The target was a DUF6894 family protein from Microvirga, possibly a single domain of the full protein.

Target sequence: MPQYNFVICNSRGRAKYPRSFDLPDIEAARHAALKIARVFTEVVPFWRGLPPEQKSDFVVEIVDEAGETTLTVPFRDVDELKP

The binder was a nanobody (VHH) of 121 residues.

Starting sequence: QVQLQESGGGLEQPGGSLRLSCATSGVTGRILAIGWYRQAPGKQRELVATFIGDDMIWYADFVEGRFTISRDNAKNTVYLQMNGLRPEDTAVYYCHAKIYDSRYGDYFDYWGQGTQVTVSS

This is the structural model for those sequences.
């Protein structure tokens, strides 16, 4: 299975997710990115105070084994992960 | 009751180094985030670096690899190693933690009193 790494970032900073994942395809990687984004919003200290447009400034970059960003997933897409 | 105590601030020359420490006490819940903010006079408080969850670390872009956050859970202490100091790093540095409080079933933000870092121009 391809290995993927995940980076959360915006215009001001970044965090590399510490674990890589072996996933069957990019669709599975996108789903993992959405779950990572959901968890990030629960723990980041400044998240509650952001206006809605600044919350959409965050993305998860999906990085393959060659170090290439294969997909960028906006945090706003987290709403796809059902209530 | 939760307390965060910073130390290690001081006066340095450009290019110098400082190591900040944040000792925590009174923590009975899970720490979801713990790290460092700074505030220069007349400016808004800004995030420098923080642990998020067990092992994810956020760095602000202005850090540019100069600062490293670390922790020693056995000592309940979080550190910020600051290398390559610049006059623009002059600020009060605050320890911050987001900690679960089972009495309220929610997470709360806690702040230290701050430690001054001054880098001469």
């Amino acid at each position: 299975m391809p290995q993927y790494n995940f980076v959360i970032c915006n215009s001001r900073g970044r965090a590399k997710y510490p674990r890589s994942f072996d996933l069957p395809d990019i669709e599975a990687a996108r789903h993992a990115a959405l779950k990572i984004a959901r968890v990030f919003t629960e723990v980041v200290p400044f998240w509650r105070g952001l206006p809605p447009e600044q919350k959409s400034d965050f993305v998860v970059e999906i990085v393959d084994e060659a170090g290439e960003t294969t997909l960028t997933v906006p945090f706003r897409d987290v709403d796809e992960l059902k209530p | 009751q939760v307390q965060l105590q910073e130390s290690g601030g001081g006066l340095e020359q450009p290019g110098g180094s400082l190591r900040l420490s944040c000792a925590t006490s009174g923590v009975t819940g899970r720490i979801l985030a713990i790290g460092w903010y700074r505030q220069a006079p007349g400016k808004q408080r800004e995030l420098v670096a923080t642990f998020i969850g067990d092992d994810m670390i956020w760095y602000a872009d202005f850090v540019e690899g100069r600062f490293t956050i670390s922790r020693d859970n056995a000592k309940n202490t979080v550190y910020l190693q600051m290398n390559g100091l610049r006059p623009e790093d002059t600020a009060v540095y605050y320890c911050h933690a987001k900690i679960y409080d089972s009495r309220y079933g929610d997470y709360f933000d806690y702040w230290g009193q701050g430690t001054q870092v001054t880098v001469s121009s």

The site on the target covered two strand segments (Ile8 to Asn10 and Gly13 to Lys16), the turn between them, loop residues such as Tyr17, Pro18 and Phe58, and a largely helical stretch from Phe40 to Arg48. Numbering ran sequentially along each chain and followed no antibody scheme. All structures and binding effects here were computed, and would need experiments to confirm them. Each variant was built on and compared with the baseline, the best design at that point.

The first variant changed binder isoleucine 57 to phenylalanine, tryptophan 58 to tyrosine and lysine 98 to methionine. In CDR2, Ile57 had grazed target Arg14 to Lys16, while Trp58 had packed against target Ile8 to Asn10, Gly13 to Ala15, Phe40 and Phe58. Lys98, in CDR3, had brushed target Val43. The set was annotated as strongly affinity-reducing in the prediction. No reliable pose emerged. Shrinking the broad tryptophan ring was a plausible cause, though the mutations could not be separated.

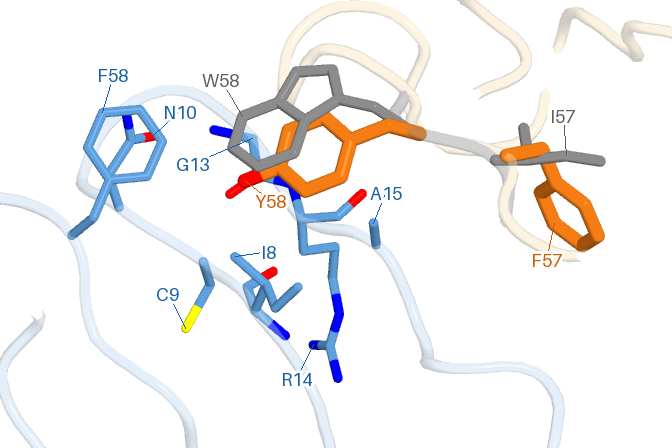
Tryptophan 58 to tyrosine and isoleucine 57 to phenylalanine, overlaid on the baseline pose, with old side chains in gray, new ones in orange, and target residues including Ile8, Arg14 and Phe58 in blue. Only one of the repeated predictions is pictured each time, with dashes for its possible hydrogen bonds; some don't hold up in repeat predictions, and the text doesn't count them.

Next came binder leucine 32 to valine, tryptophan 58 to isoleucine and tyrosine 107 to glutamine. Leu32, in CDR1, had rested on target Val43, Trp58 had spanned the target's strands, and Tyr107, in CDR3, had just reached target Arg48. These mutations were expected to lower affinity sharply. The model could not place the binder with confidence. Each replacement was smaller than the original, so lost packing was a reasonable guess.

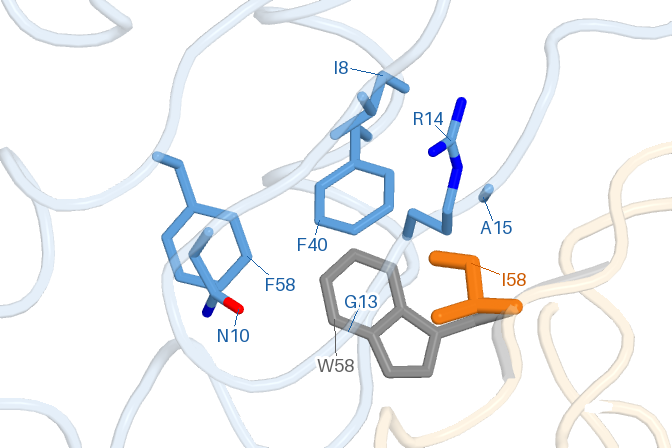
Tryptophan 58 to isoleucine, overlaid on the baseline pose near target Ile8, Ala15, Phe40 and Phe58.

Another variant stayed within the binder's CDR2: isoleucine 52 to arginine, isoleucine 57 to proline and tyrosine 59 to histidine. Ile52 had packed on target Phe40 and Val43, Ile57 had lain at the edge of the site, and Tyr59 had formed a backbone-to-backbone hydrogen bond with target Arg14. In this variant, the predicted interaction was greatly weakened, and the binding geometry was unresolved. Arginine may have put a charge against a nonpolar surface, or proline may have distorted the backbone beside Trp58.

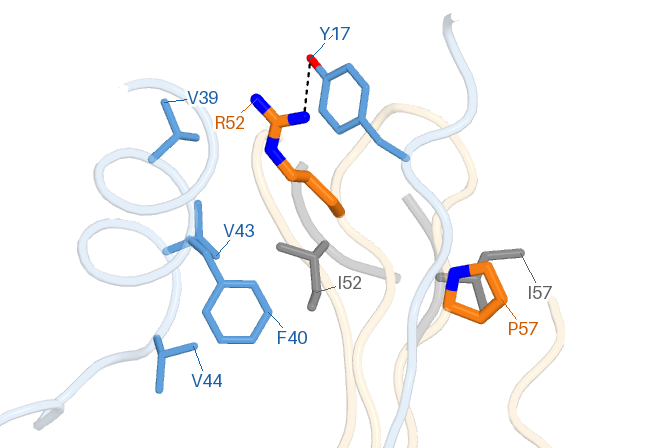
Isoleucine 52 to arginine and isoleucine 57 to proline, with target Tyr17, Phe40, Val43 and Val44.

Binder isoleucine 52 to lysine was then tested alone, replacing the side chain that lay on target Phe40 and Val43. With lysine, the binder was predicted to hold the target far less firmly. No dependable pose was found. Burying a charged amine against hydrocarbon strips away its water with little in return, which probably explained the loss.

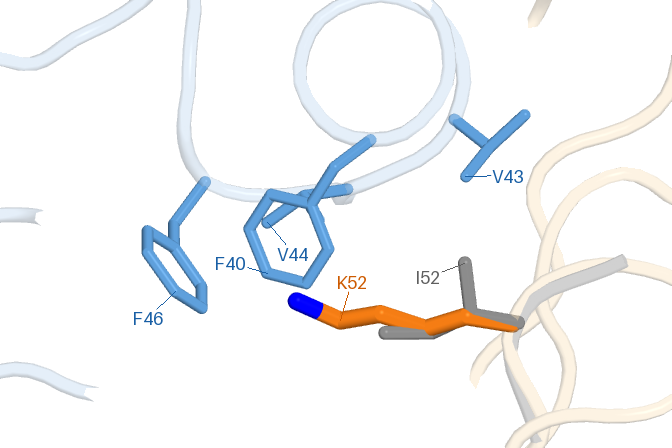
Isoleucine 52 to lysine, overlaid on the baseline pose beside target Phe40, Val43, Val44 and Phe46.

In the binder's CDR3, aspartate 106 to glutamine removed a negative charge that had only skimmed target Arg48. The variant looked like neither a better nor a worse predicted binder than the baseline, and was not kept. Gln106 made no lasting contact, suggesting that the aspartate had contributed little.

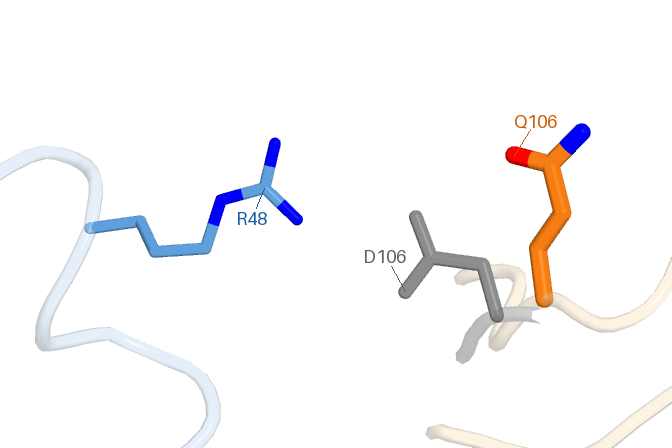
Aspartate 106 to glutamine, with target Arg48.

The next variant combined binder aspartate 55 to valine, tryptophan 58 to valine and tyrosine 59 to serine. Asp55, in CDR2, had packed on target Pro18 and formed a salt bridge with target Arg19. Trp58 had covered the target's strands, and Tyr59 had paired with the backbone of target Arg14. Incorporating these mutations was predicted to reduce affinity severely. The complex had no trustworthy arrangement, perhaps because a charge pair and two aromatic rings were removed at once.

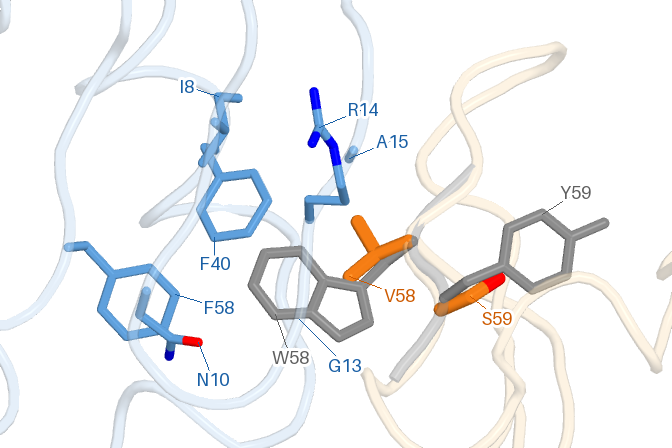
Tryptophan 58 to valine and tyrosine 59 to serine, overlaid on the baseline pose near target Ile8, Arg14, Phe40 and Phe58.

Binder isoleucine 52 to arginine and tyrosine 59 to histidine returned, now with histidine 96 to arginine. The old residues had touched target Phe40 and Val43, the backbone of target Arg14, and target Pro45, respectively, with His96 reaching from CDR3. The computed annotation was strongly affinity-reducing. The binder's placement was again uncertain. A positive charge at position 52 was a likely contributor, given the lysine result, although the other mutations may have added to the loss.

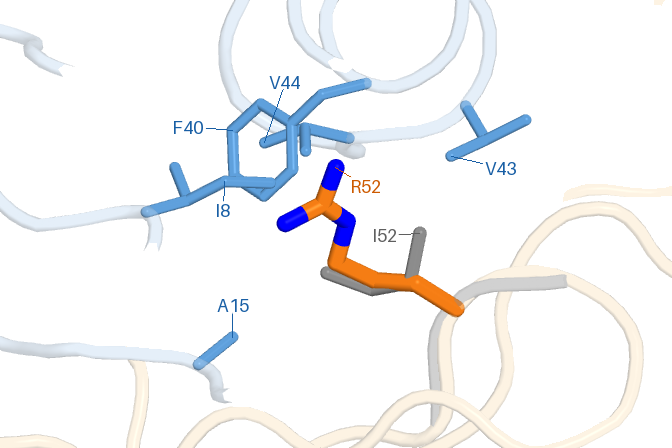
Isoleucine 52 to arginine, overlaid on the baseline pose with target Ile8, Ala15, Phe40, Val43 and Val44.

Binder isoleucine 57 to leucine moved the branch point of a side chain that had grazed target Arg14, Ala15 and Lys16. This mutation was expected to leave affinity essentially intact, and the baseline stood. Leucine made the same faint contacts, so the exact shape here seemed to matter little.

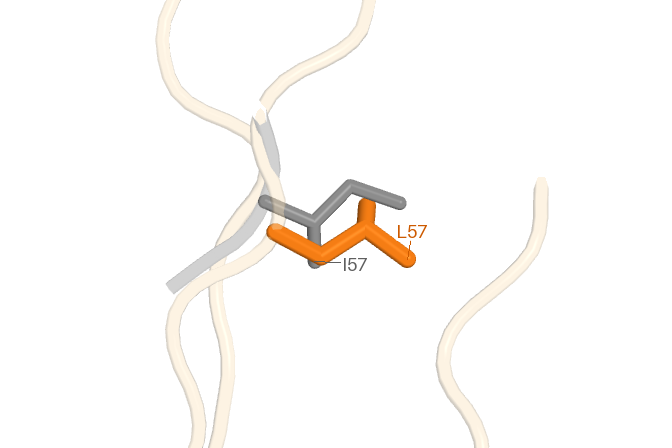
Isoleucine 57 to leucine, with no target residue near enough to be drawn.

Binder tyrosine 59 to phenylalanine removed the hydroxyl from the residue whose backbone bonded to target Arg14. In this variant, the modelled interaction was strengthened, and it became the baseline. The backbone hydrogen bond remained, as it did not require the hydroxyl, while binder Ile52 lost its packing on target Phe40. These contacts did not explain the gain.

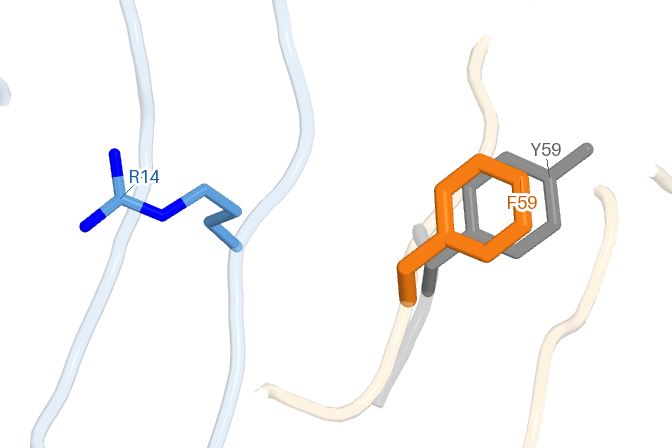
Tyrosine 59 to phenylalanine, with target Arg14.

On that background came binder methionine 56 to proline, isoleucine 57 to valine and phenylalanine 59 to threonine. Met56, in CDR2, had packed on target Ala15, Pro18 and Phe40. Ile57 had been marginal, and Phe59 had held the backbone bond to target Arg14. With these mutations, the binder held the target much less firmly in the prediction. No convincing pose was obtained. Proline could have cost both methionine's reach and the shape of the loop, but the loss of the ring at position 59 was also a candidate.

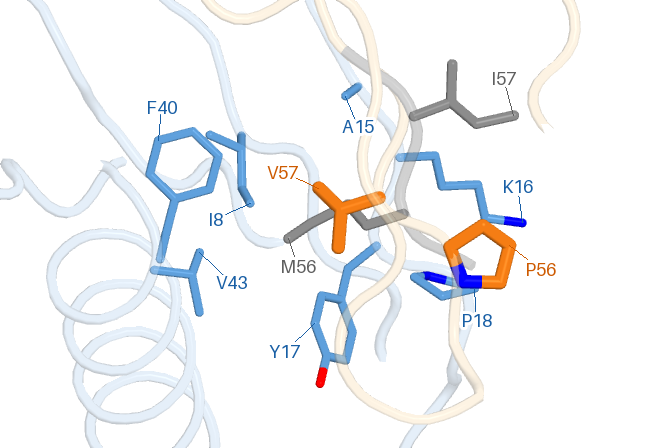
Methionine 56 to proline and isoleucine 57 to valine, with target residues including Ala15, Tyr17, Pro18 and Phe40.

The following variant carried binder alanine 33 to glutamine, isoleucine 57 to valine and isoleucine 99 to valine. Ala33, in CDR1, had packed on target Pro45, Ile57 had brushed target Arg14 to Lys16, and Ile99, in CDR3, had made no persistent contact. The variant looked like a far better predicted binder than the baseline, and all three mutations were carried forward.

Gln33 packed on target Phe46, as did binder Thr50 and Ile52. Binder Leu32 shifted from target Val43 to Pro45, and binder Trp58 left target Phe40. Val57 remained marginal and Val99 had no steady partner. The interface appeared to have regrouped around target Phe46, possibly helped by glutamine's longer reach, though no mutation could be credited alone.

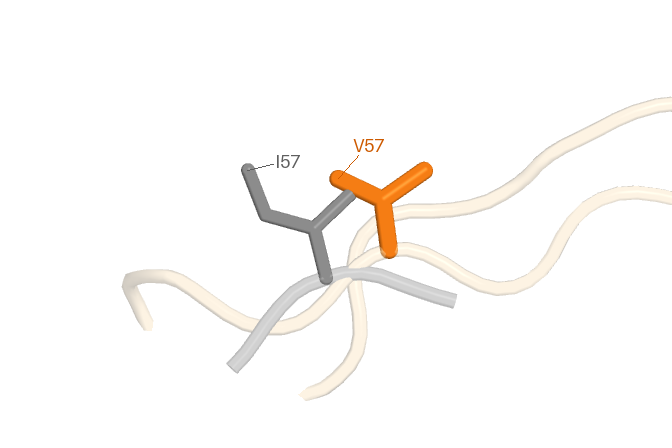
Isoleucine 57 to valine, with no target residue within drawing distance.

Binder isoleucine 52 to threonine altered a residue that now lay on target Phe46. Incorporating threonine was predicted to reduce affinity greatly. Thr52 still packed on that ring, but binder Asp55 lost its contact with target Pro18. A smaller, more polar side chain probably fitted the hydrophobic surface less well and may have unsettled the nearby loop.

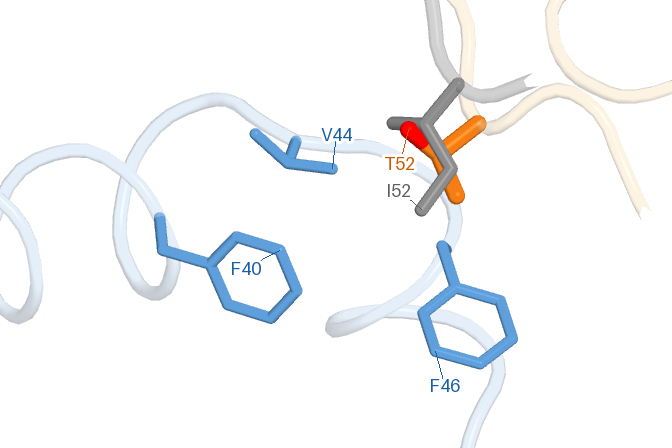
Isoleucine 52 to threonine, with target Phe40, Val44 and Phe46.

Binder valine 57 to isoleucine restored the original residue where valine had lightly touched target Arg14 to Lys16. The predicted annotation was affinity-neutral, so valine stayed. Isoleucine made the same light contacts. This suggested that the earlier large gain had come from position 33, position 99 or both.

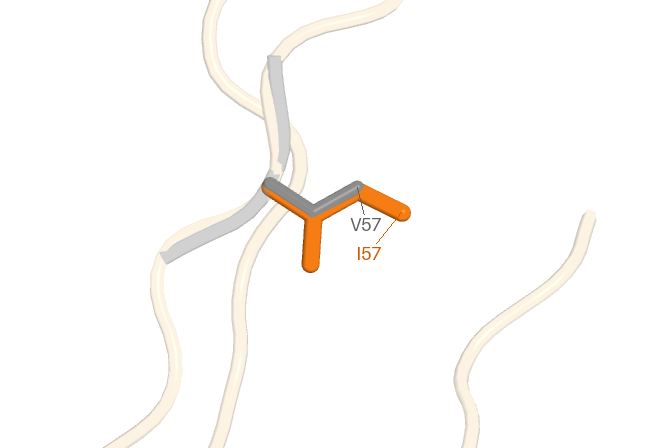
Valine 57 to isoleucine, with no target residue close enough to appear.

Binder glutamine 33 to leucine was then combined with valine 57 to isoleucine and phenylalanine 59 to tyrosine. Gln33 had packed on target Phe46, Val57 had skirted the target's strand, and Phe59 had bonded to the backbone of target Arg14. Together the mutations were expected to lower affinity substantially. Leu33 found no steady partner, and binder Met56 lost target Pro18, while positions 57 and 59 kept their contacts. Isoleucine 57 had been neutral alone, so the likely causes were the branched leucine failing to replace glutamine on the ring, the returning tyrosine hydroxyl, or both.

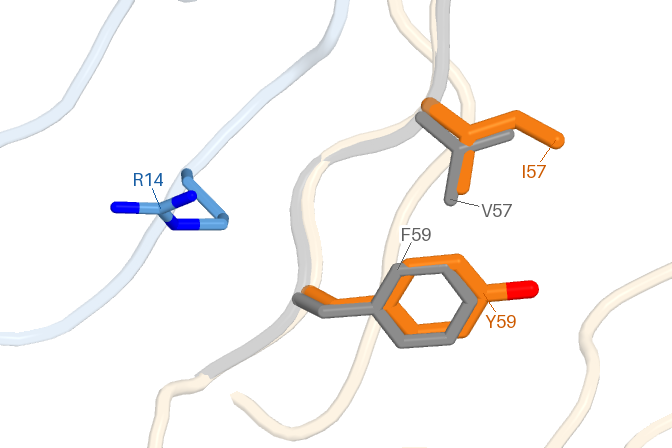
Phenylalanine 59 to tyrosine and valine 57 to isoleucine, with target Arg14.

Binder tryptophan 58 to tyrosine was next made by itself. In this baseline, Trp58 had packed against target Ile8 to Asn10, Gly13 to Ala15, Phe46 and Phe58. In the tyrosine variant, the computed interaction was much weaker. Tyr58 formed hydrogen bonds to target Asn10 and the backbone of target Gly13, but gave up packing on target Ile8, Cys9 and Asn10. The new bonds apparently could not replace the surface covered by the larger indole ring. That fitted the earlier variants with smaller residues here.

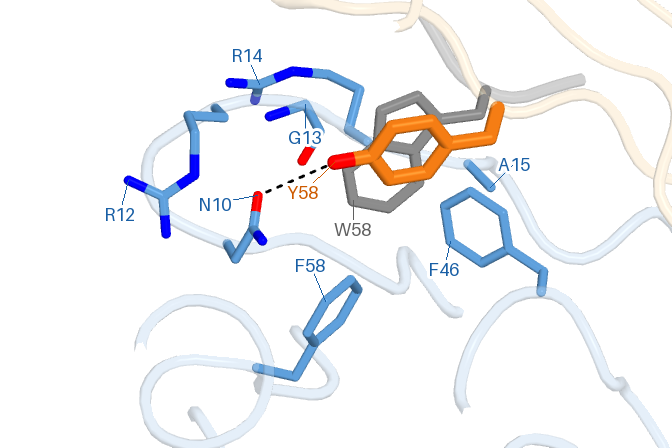
Tryptophan 58 to tyrosine, with target residues including Asn10, Gly13, Phe46 and Phe58.

Binder aspartate 106 to glutamate lengthened a side chain that by now formed a salt bridge with target Arg48. With glutamate, the binder was predicted to hold the target about as firmly, and the baseline was unchanged. Glu106 kept no stable contact. The bridge therefore seemed dispensable, as ion pairs exposed to water often are.

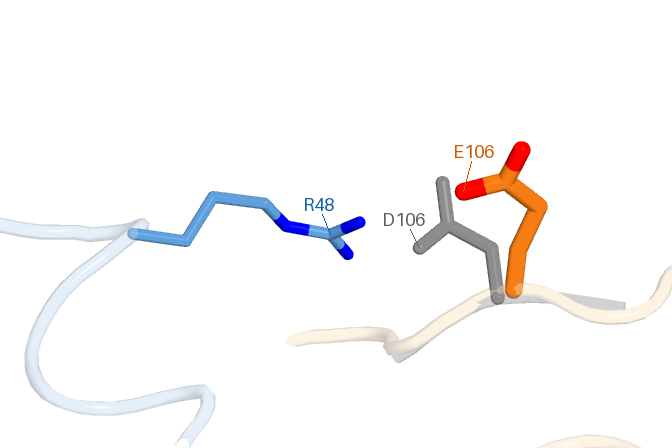
Aspartate 106 to glutamate, with target Arg48.

Binder isoleucine 52 to glutamine placed an amide where isoleucine had packed on target Phe46. The variant looked like a far worse predicted binder than the baseline. Gln52 scarcely reached the ring, binder Leu47 and Thr50 also lost their packing on it, and binder Met56 lost target Ala15. Every replacement tried at position 52 had been more polar, suggesting that a hydrophobic side chain there helped hold the surrounding contacts together.

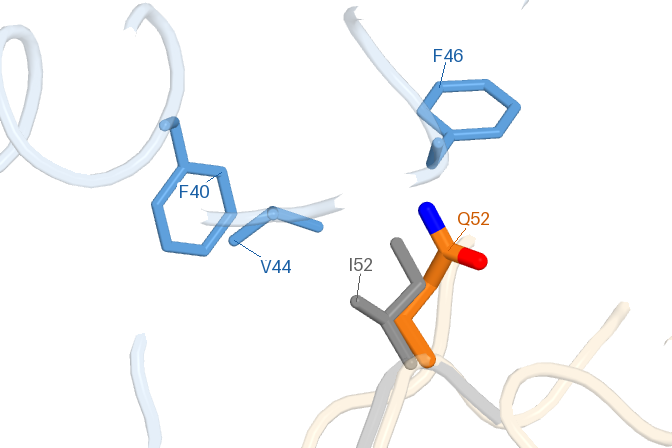
Isoleucine 52 to glutamine, with target Phe40, Val44 and Phe46.

The best design overall carried alanine 33 to glutamine, isoleucine 57 to valine, tyrosine 59 to phenylalanine and isoleucine 99 to valine. It was predicted to bind far better than the starting nanobody, with a confidently modelled interface.

Final sequence: QVQLQESGGGLEQPGGSLRLSCATSGVTGRILQIGWYRQAPGKQRELVATFIGDDMVWFADFVEGRFTISRDNAKNTVYLQMNGLRPEDTAVYYCHAKVYDSRYGDYFDYWGQGTQVTVSS

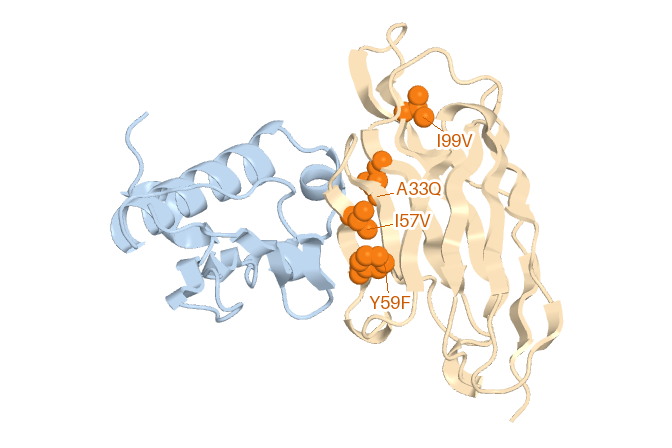
The whole final complex, with the target in pale blue, the binder in pale orange, and side chains that differ from the start as orange spheres.

For this target, the predictions favored a binder built around nonpolar packing. Tryptophan was preferred at binder position 58, covering the target's strands and reaching target Phe46 and Phe58. Isoleucine was preferred at position 52, where it joined binder Gln33, Thr50 and framework Leu47 around target Phe46. Glutamine at 33 belonged to the best arrangement, although its effect was never isolated. Phenylalanine was favored over tyrosine at 59, with the backbone bond to target Arg14 retained.

Binder Met56 on target Ala15, Tyr17, Pro18 and Phe40, Asp55 on target Pro18, Leu32 and Tyr107 on target Pro45, and framework Asp61 against target Arg12 to Arg14 rounded out the modelled interface, but none was tested alone. Binder position 57 accepted isoleucine, leucine or valine, and position 106 did not need its salt bridge. The predictions argued against charged or polar residues at 52, against smaller rings or aliphatic residues at 58 even when hydrogen bonds were gained, and, less certainly, against proline at 56 or 57.